# A nanobody interface on plasmid stabilization protein ParE

Target, ParE from Myxococcia (possibly a single domain): MIHLELHPGAAQEVDAIIDWYEDQREGLGAEFLAQLRRDLQSITENPRTNPPWPGARTRALDVRRFIMERFPFVLPYVMREDLVVVLAIAHVRRRPGYWLERAKPPRRR

Starting nanobody (VHH): QVQLVESGGGLVQAGGSLRLSCAASGFTSEVWRMEWYRQAPGKEREGVAAISSDGHGTRYADSVKGRFTISRDNAKNTVYLQMNSLKPEDTAVYYCNVIVFGRDSVLQDYWGQGTQVTVSA

The site combines an acidic helical face (target Asp15, Asp19 and Glu22) with a hydrophobic surface (target Leu4, Leu6, Ala11, Val14, Leu33, Leu36 and Leu40) bordered by target Arg37. The binder's CDR1 and CDR2 meet the acidic face, while CDR3 covers the hydrophobic surface.

All structures and outcomes here are computational predictions of the interface, not measurements. Numbering is sequential along each chain rather than by an antibody scheme, and residues belong to the binder unless marked as the target's.

## CDR3 against the target helices

Asp109Glu comes out behind the starting design in the prediction. Asp109 forms a salt bridge with target Arg37, whereas the longer glutamate only grazes it, and Ser53 in CDR2 loses a hydrogen bond to target Asp15. Keeping the charge does not preserve the geometry, and the cost may lie partly in that distant change.

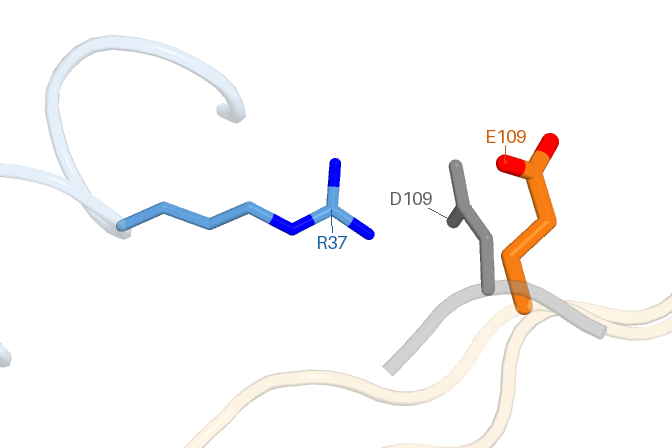
Asp109Glu beside target Arg37, with the old side chain in gray, the new one in orange and the target's residues in blue. The close-ups each come from a single predicted structure, whose polar contacts are dashed; the description keeps to bonds found in a majority of the models.

Phe101Glu is predicted to be severely damaging. The phenylalanine rests against target Ala11, Val14 and Asp15, and the mutant cannot be placed reliably on ParE. The likely problem is an acid sitting on a largely nonpolar patch, next to another acid.

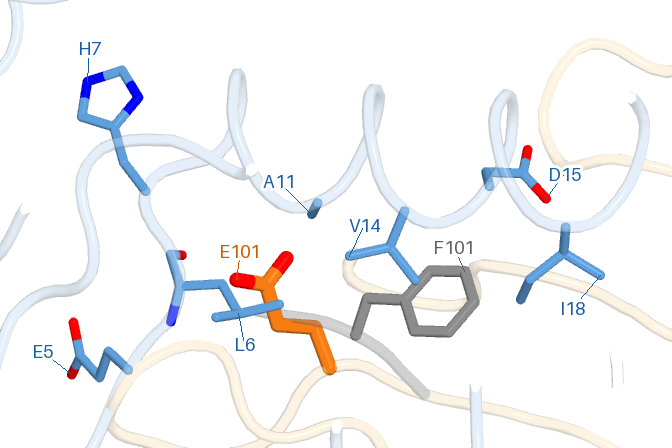
Phe101Glu, laid onto the earlier pose, with target Ala11, Val14 and Asp15.

Leu107Arg brings a large predicted loss. Leu107 lies among target Leu33, Leu36, Arg37 and Leu40, and its backbone hydrogen-bonds to that arginine. No convincing complex emerges for the mutant, plausibly because a positive charge suits neither the leucines nor their basic neighbor.

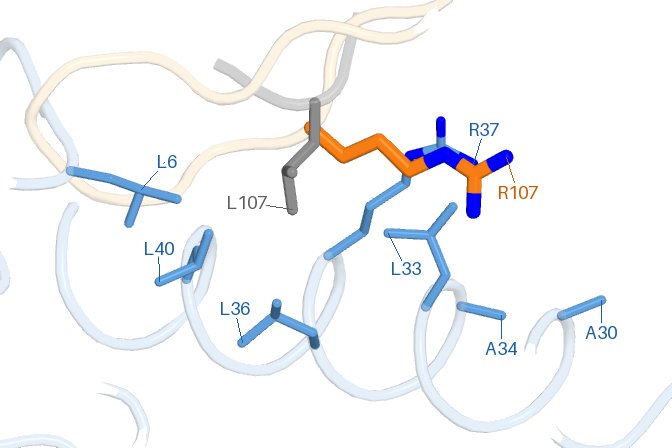
Leu107Arg, laid onto the earlier pose, with target Leu33, Leu36, Arg37 and Leu40.

## The three loops around target Asp15 and the leucine patch

With Val31Asn, Ser52Thr and Ile99Leu, one in each CDR, predicted binding is weaker. Position 31 gives up its contact with target Ala11, while Thr52 and Leu99 turn marginal contacts into packing against target Asp15 and Leu33, respectively. Closer packing does not guarantee a gain, and no single substitution can be blamed.

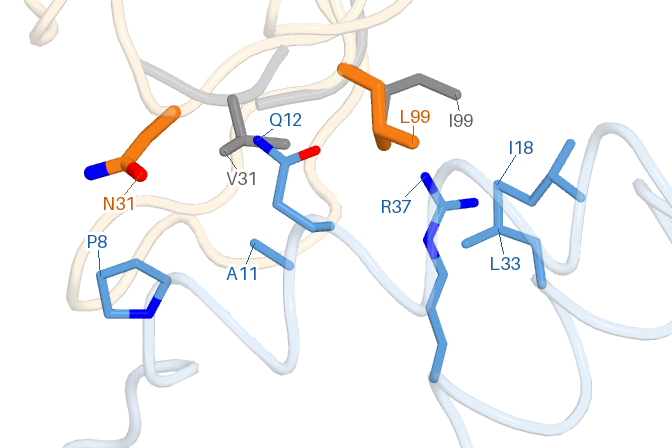
Ile99Leu and Val31Asn with target Ala11, Leu33 and Arg37.

Leu107Gly is predicted to be neutral, so the starting design remains the running best. Glycine loses the side-chain packing but keeps the backbone hydrogen bond to target Arg37, and Phe101 trades contact with target Asp15 for target Leu33. That adjustment may compensate for the missing leucine.

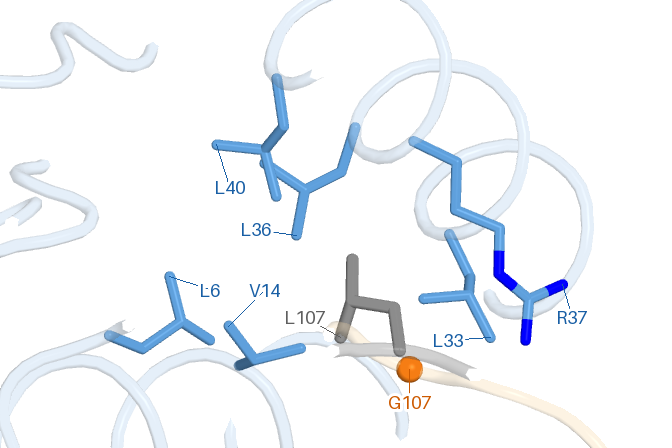
Leu107Gly with target Leu33, Leu36, Arg37 and Leu40.

Gly102Met, in CDR3, falls far behind in the prediction. The glycine only brushes target Glu5 and Leu6, yet methionine leaves the binder without a dependable pose. There may be no room for a side chain, or the loop may need glycine's backbone freedom.

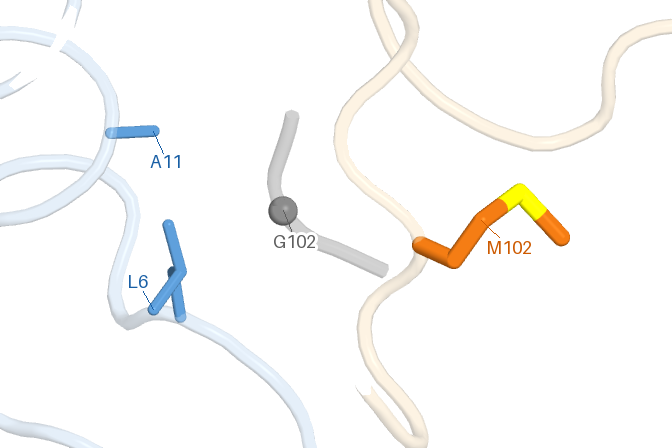
Gly102Met, laid onto the earlier pose, with target Leu6 and Ala11.

Ser53Ala is predicted to be strongly deleterious. This CDR2 serine hydrogen-bonds to target Asp15 through both backbone and side chain, and the mutant has no well-defined placement. Since alanine removes only the hydroxyl, that group appears to be an anchor.

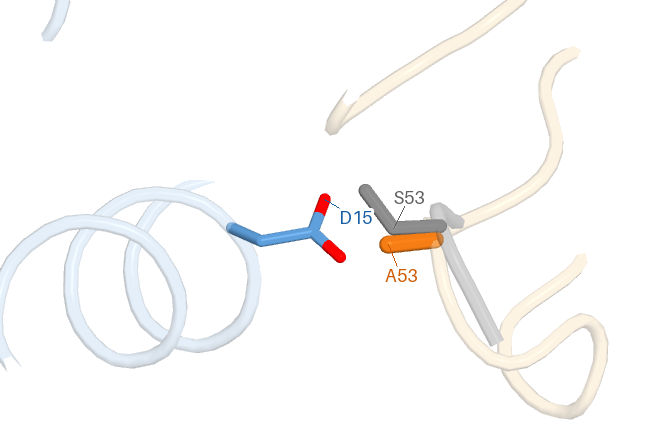
Ser53Ala, laid onto the earlier pose, with target Asp15.

Leu107Trp gives a predicted loss. Tryptophan leaves the leucine patch, loses the backbone bond to target Arg37 and merely skims target Leu4, Gln41 and Thr44. Although hydrophobic, the indole seems too bulky for the space leucine occupies.

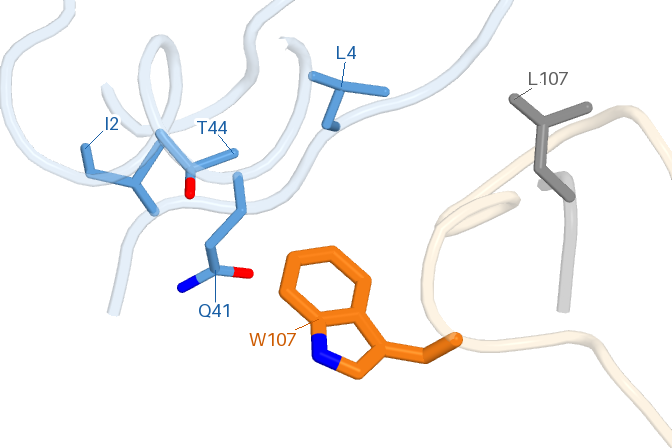
Leu107Trp, with the old binder laid onto the new pose, near target Leu4, Gln41 and Thr44.

Combining Ser53Arg, Phe101Leu and Arg103Ser makes predicted binding much weaker. The original residues engage target Asp15, the patch around target Ala11 and target Glu5, respectively, and no reliable complex is found without them. Losing the serine hydroxyl could be enough, but the effects cannot be separated.

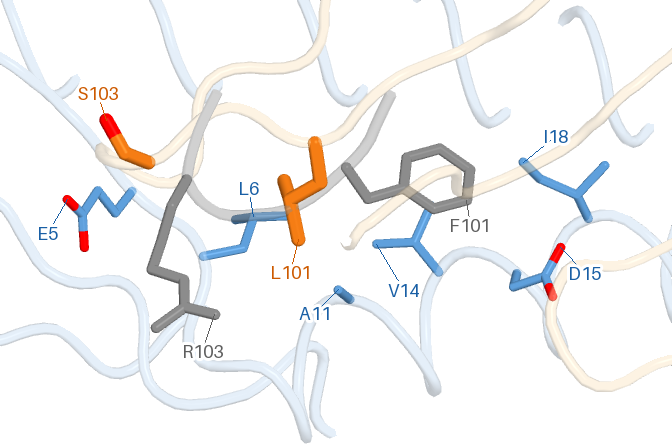
Phe101Leu and Arg103Ser, laid onto the earlier pose, with target Glu5, Ala11 and Val14.

Val31His, Ser52His and Arg103Tyr together come out ahead in the prediction, and all three enter the running best. Where Ser52 hardly reaches the helix, His52 packs against target Asp15 and Asp19 and hydrogen-bonds to the latter. His31 has no steady contact, Tyr103 only grazes target Leu4 and Glu5, and Leu107 stops packing against target Arg37. An imidazole donating to a carboxylate is an attractive explanation, though this mutant does not isolate it.

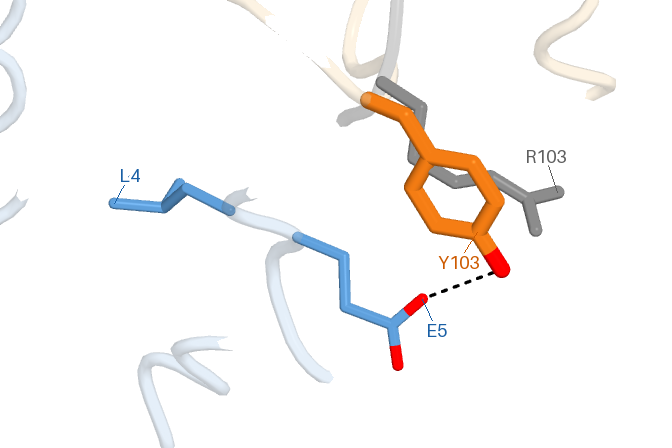
Arg103Tyr, with the old binder laid onto the new pose, near target Leu4 and Glu5.

## CDR2 and the acidic face

Ser53Arg alone is a large predicted loss against the new running best. Both hydrogen bonds to target Asp15 disappear, and arginine finds no lasting partner, although His31 now touches target Ala11. Opposite charge apparently cannot replace a short, precisely placed donor.

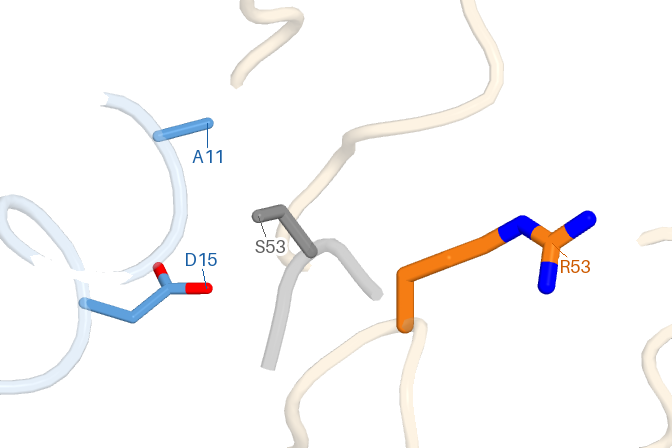
Ser53Arg with target Ala11 and Asp15.

The mutant carrying Glu46Tyr, Ser53Asp and Gly102Trp is predicted to be highly damaging. It removes a framework charge close to the like-charged target Glu26, but yields no trustworthy pose. Any relief is probably outweighed by an acid facing target Asp15, or by a large ring where glycine skirts target Leu4.

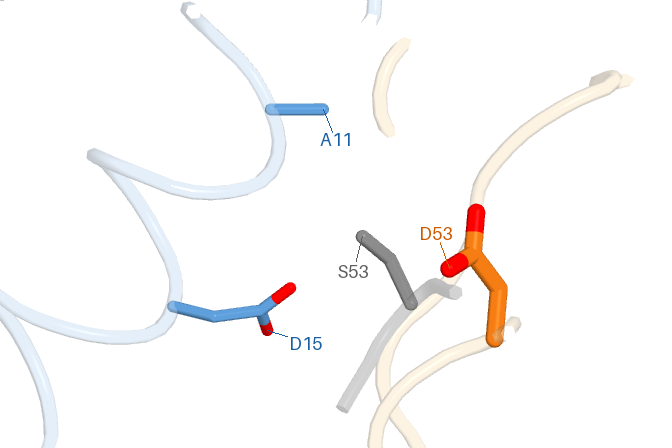
Ser53Asp, laid onto the earlier pose, with target Ala11 and Asp15.

Asp54Phe, Ile99Val and Val106Arg jointly land far behind in the prediction. In the running best, Asp54 lightly touches target Gln12 and Asp15, Ile99 meets target Leu33, and Val106 lies against target Arg37 and Leu40. The mutant's placement is uncertain, so repulsion between Arg106 and target Arg37 is only one possible cause.

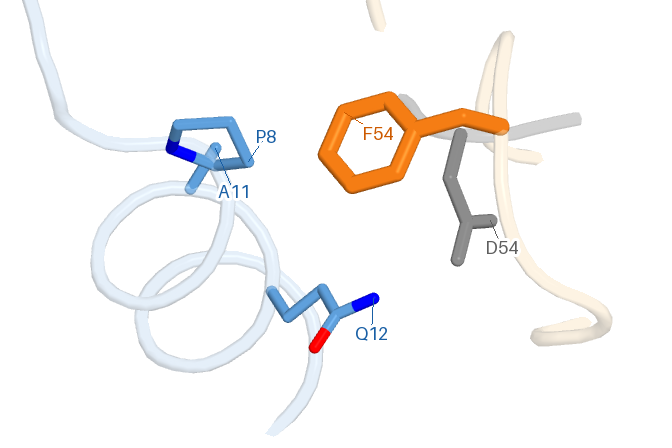
Asp54Phe, laid onto the earlier pose, with target Pro8, Ala11 and Gln12.

## CDR3 around target Arg37

Asp109Ser is predicted to be beneficial and joins the running best. The salt bridge to target Arg37 goes and serine makes no steady contact, while Val106 gains packing against target Leu6. The bridge is thus dispensable in the model. A small residue may let CDR3 settle in a way that the longer glutamate does not.

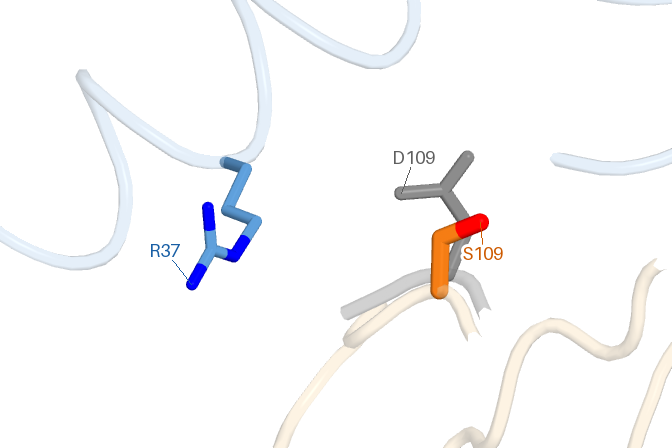
Asp109Ser beside target Arg37.

With Leu107Ile, predicted binding is far weaker. Isoleucine still meets target Leu33, Leu36 and Leu40, and adds a backbone bond to target Arg37. However, Val106 moves from target Leu4 and Leu6 to target Leu40, and Phe101 loses target Asp15. Given that glycine is tolerated in the starting design, branching near the backbone may be distorting the loop.

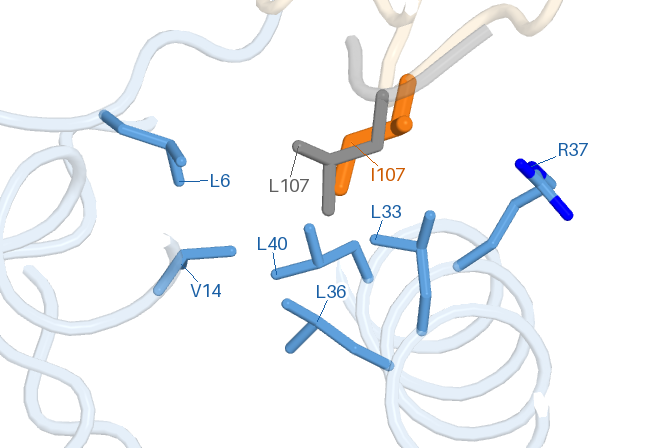
Leu107Ile with target Leu6, Leu33, Leu36 and Leu40.

## Framework and loop contacts across the site

Gly47Arg, Phe101Lys and Gly102Val produce a large predicted loss. Framework position 47 exchanges a backbone hydrogen bond to target Glu26 for packing against target Glu22. Lys101 abandons the phenylalanine's helical patch for target Leu6, Val102 has no stable partner, and Tyr103 loses its contact with target Leu83. The vacated patch probably contributes, though its share is unknown.

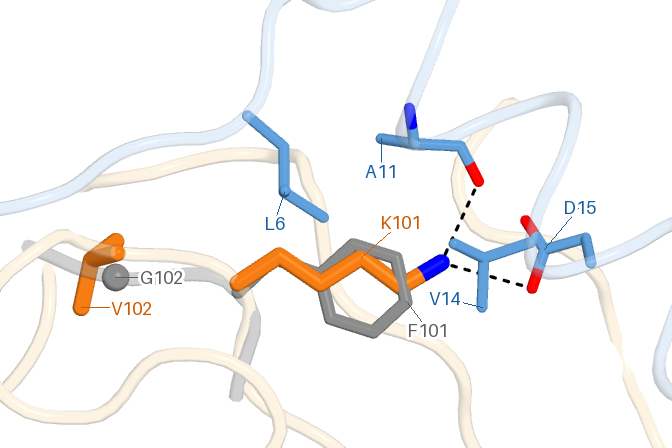
Phe101Lys and Gly102Val with target Leu6, Ala11, Val14 and Asp15.

Together, Gly47Trp, Asp54Trp and Tyr103Lys are predicted to be strongly deleterious. Bulky rings replace small residues near target Glu26 and Asp15, and a charge replaces the ring resting on target Leu83. Crowding or lost packing could each matter, but there is no credible pose to decide between them.

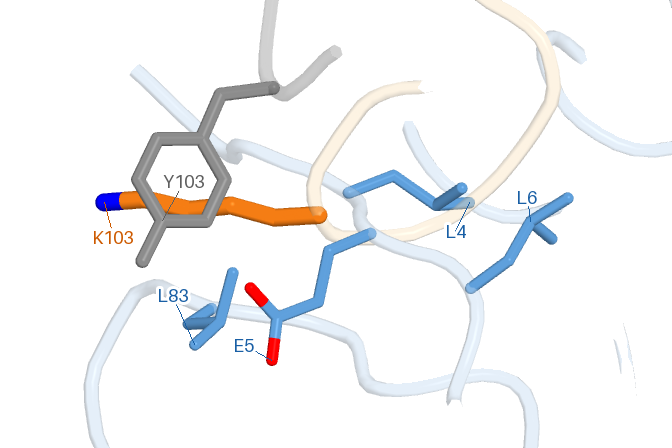
Tyr103Lys, laid onto the earlier pose, with target Leu4, Glu5 and Leu83.

His52Phe comes out far behind in the prediction. Histidine packs against target Asp15 and Asp19 and hydrogen-bonds to the latter, whereas the mutant cannot be positioned with confidence. Phenylalanine keeps a ring but lacks the nitrogens, suggesting that polarity matters between these acids.

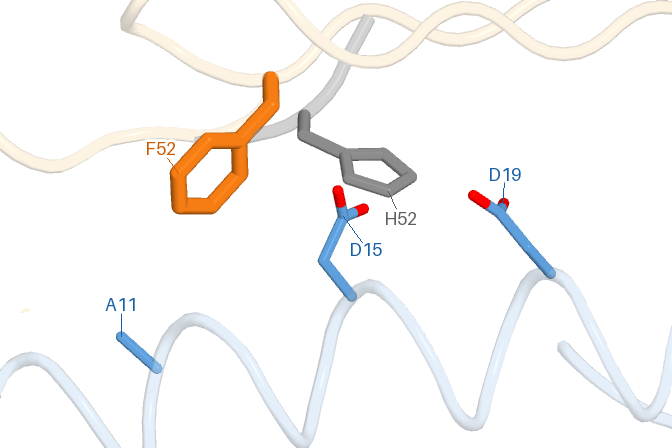
His52Phe, laid onto the earlier pose, with target Asp15 and Asp19.

For Ser53Val, Tyr103Pro and Leu107Asn, the predicted loss is large. These positions contact target Asp15, target Leu83 and the leucine patch, and the mutant has no settled pose. The missing hydroxyl could suffice, although proline may also constrain CDR3 and asparagine is an unlikely match for leucines.

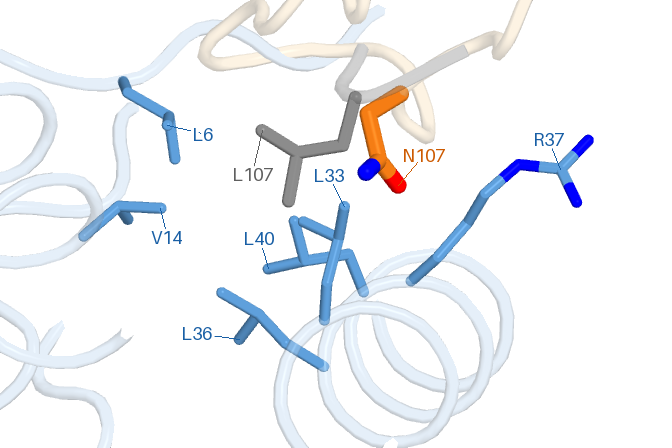
Leu107Asn, laid onto the earlier pose, with target Leu33, Leu36 and Leu40.

## The whole interface

The best design carries Val31His, Ser52His, Arg103Tyr and Asp109Ser. It comes out far ahead of the start in the prediction, with moderate confidence in its modelled interface.

Final sequence: QVQLVESGGGLVQAGGSLRLSCAASGFTSEHWRMEWYRQAPGKEREGVAAIHSDGHGTRYADSVKGRFTISRDNAKNTVYLQMNSLKPEDTAVYYCNVIVFGYDSVLQSYWGQGTQVTVSA

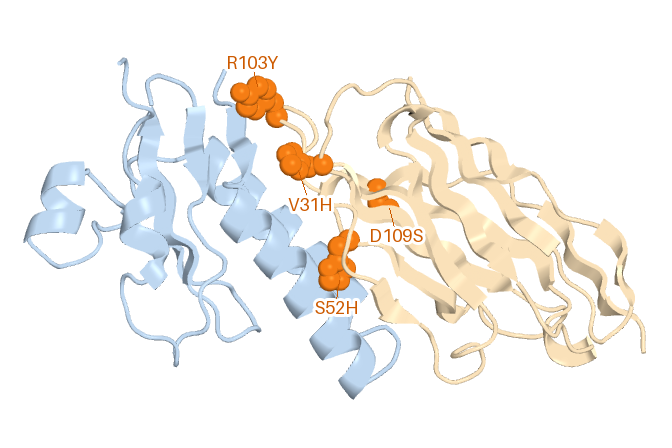
The final complex, with the target in pale blue, the binder in pale orange and side chains that differ from the start as orange spheres.

On the acidic face, the predictions favor well-placed hydrogen-bond donors: a small hydroxyl at Ser53 for target Asp15 and a polar ring at His52 for target Asp19. Arg33 forms salt bridges with both acids and Arg59 with target Asp23, although neither arginine is varied. The Gly47 backbone adds a bond to target Glu26.

On the hydrophobic surface, they favor aromatic Phe101 against target Ala11 and Val14, accompanied by nonpolar packing from Ile99, Tyr103, Val106 and Leu107. Position 102 is best left as glycine, position 107 accepts leucine or, in the starting design, glycine, and serine is preferred at 109.

The predictions argue against removing the Ser53 hydroxyl, placing a nonpolar ring at 52, putting charge at 101 or 107, adding bulk at 102, and assuming that another hydrophobic residue, such as isoleucine or tryptophan, can stand in for Leu107.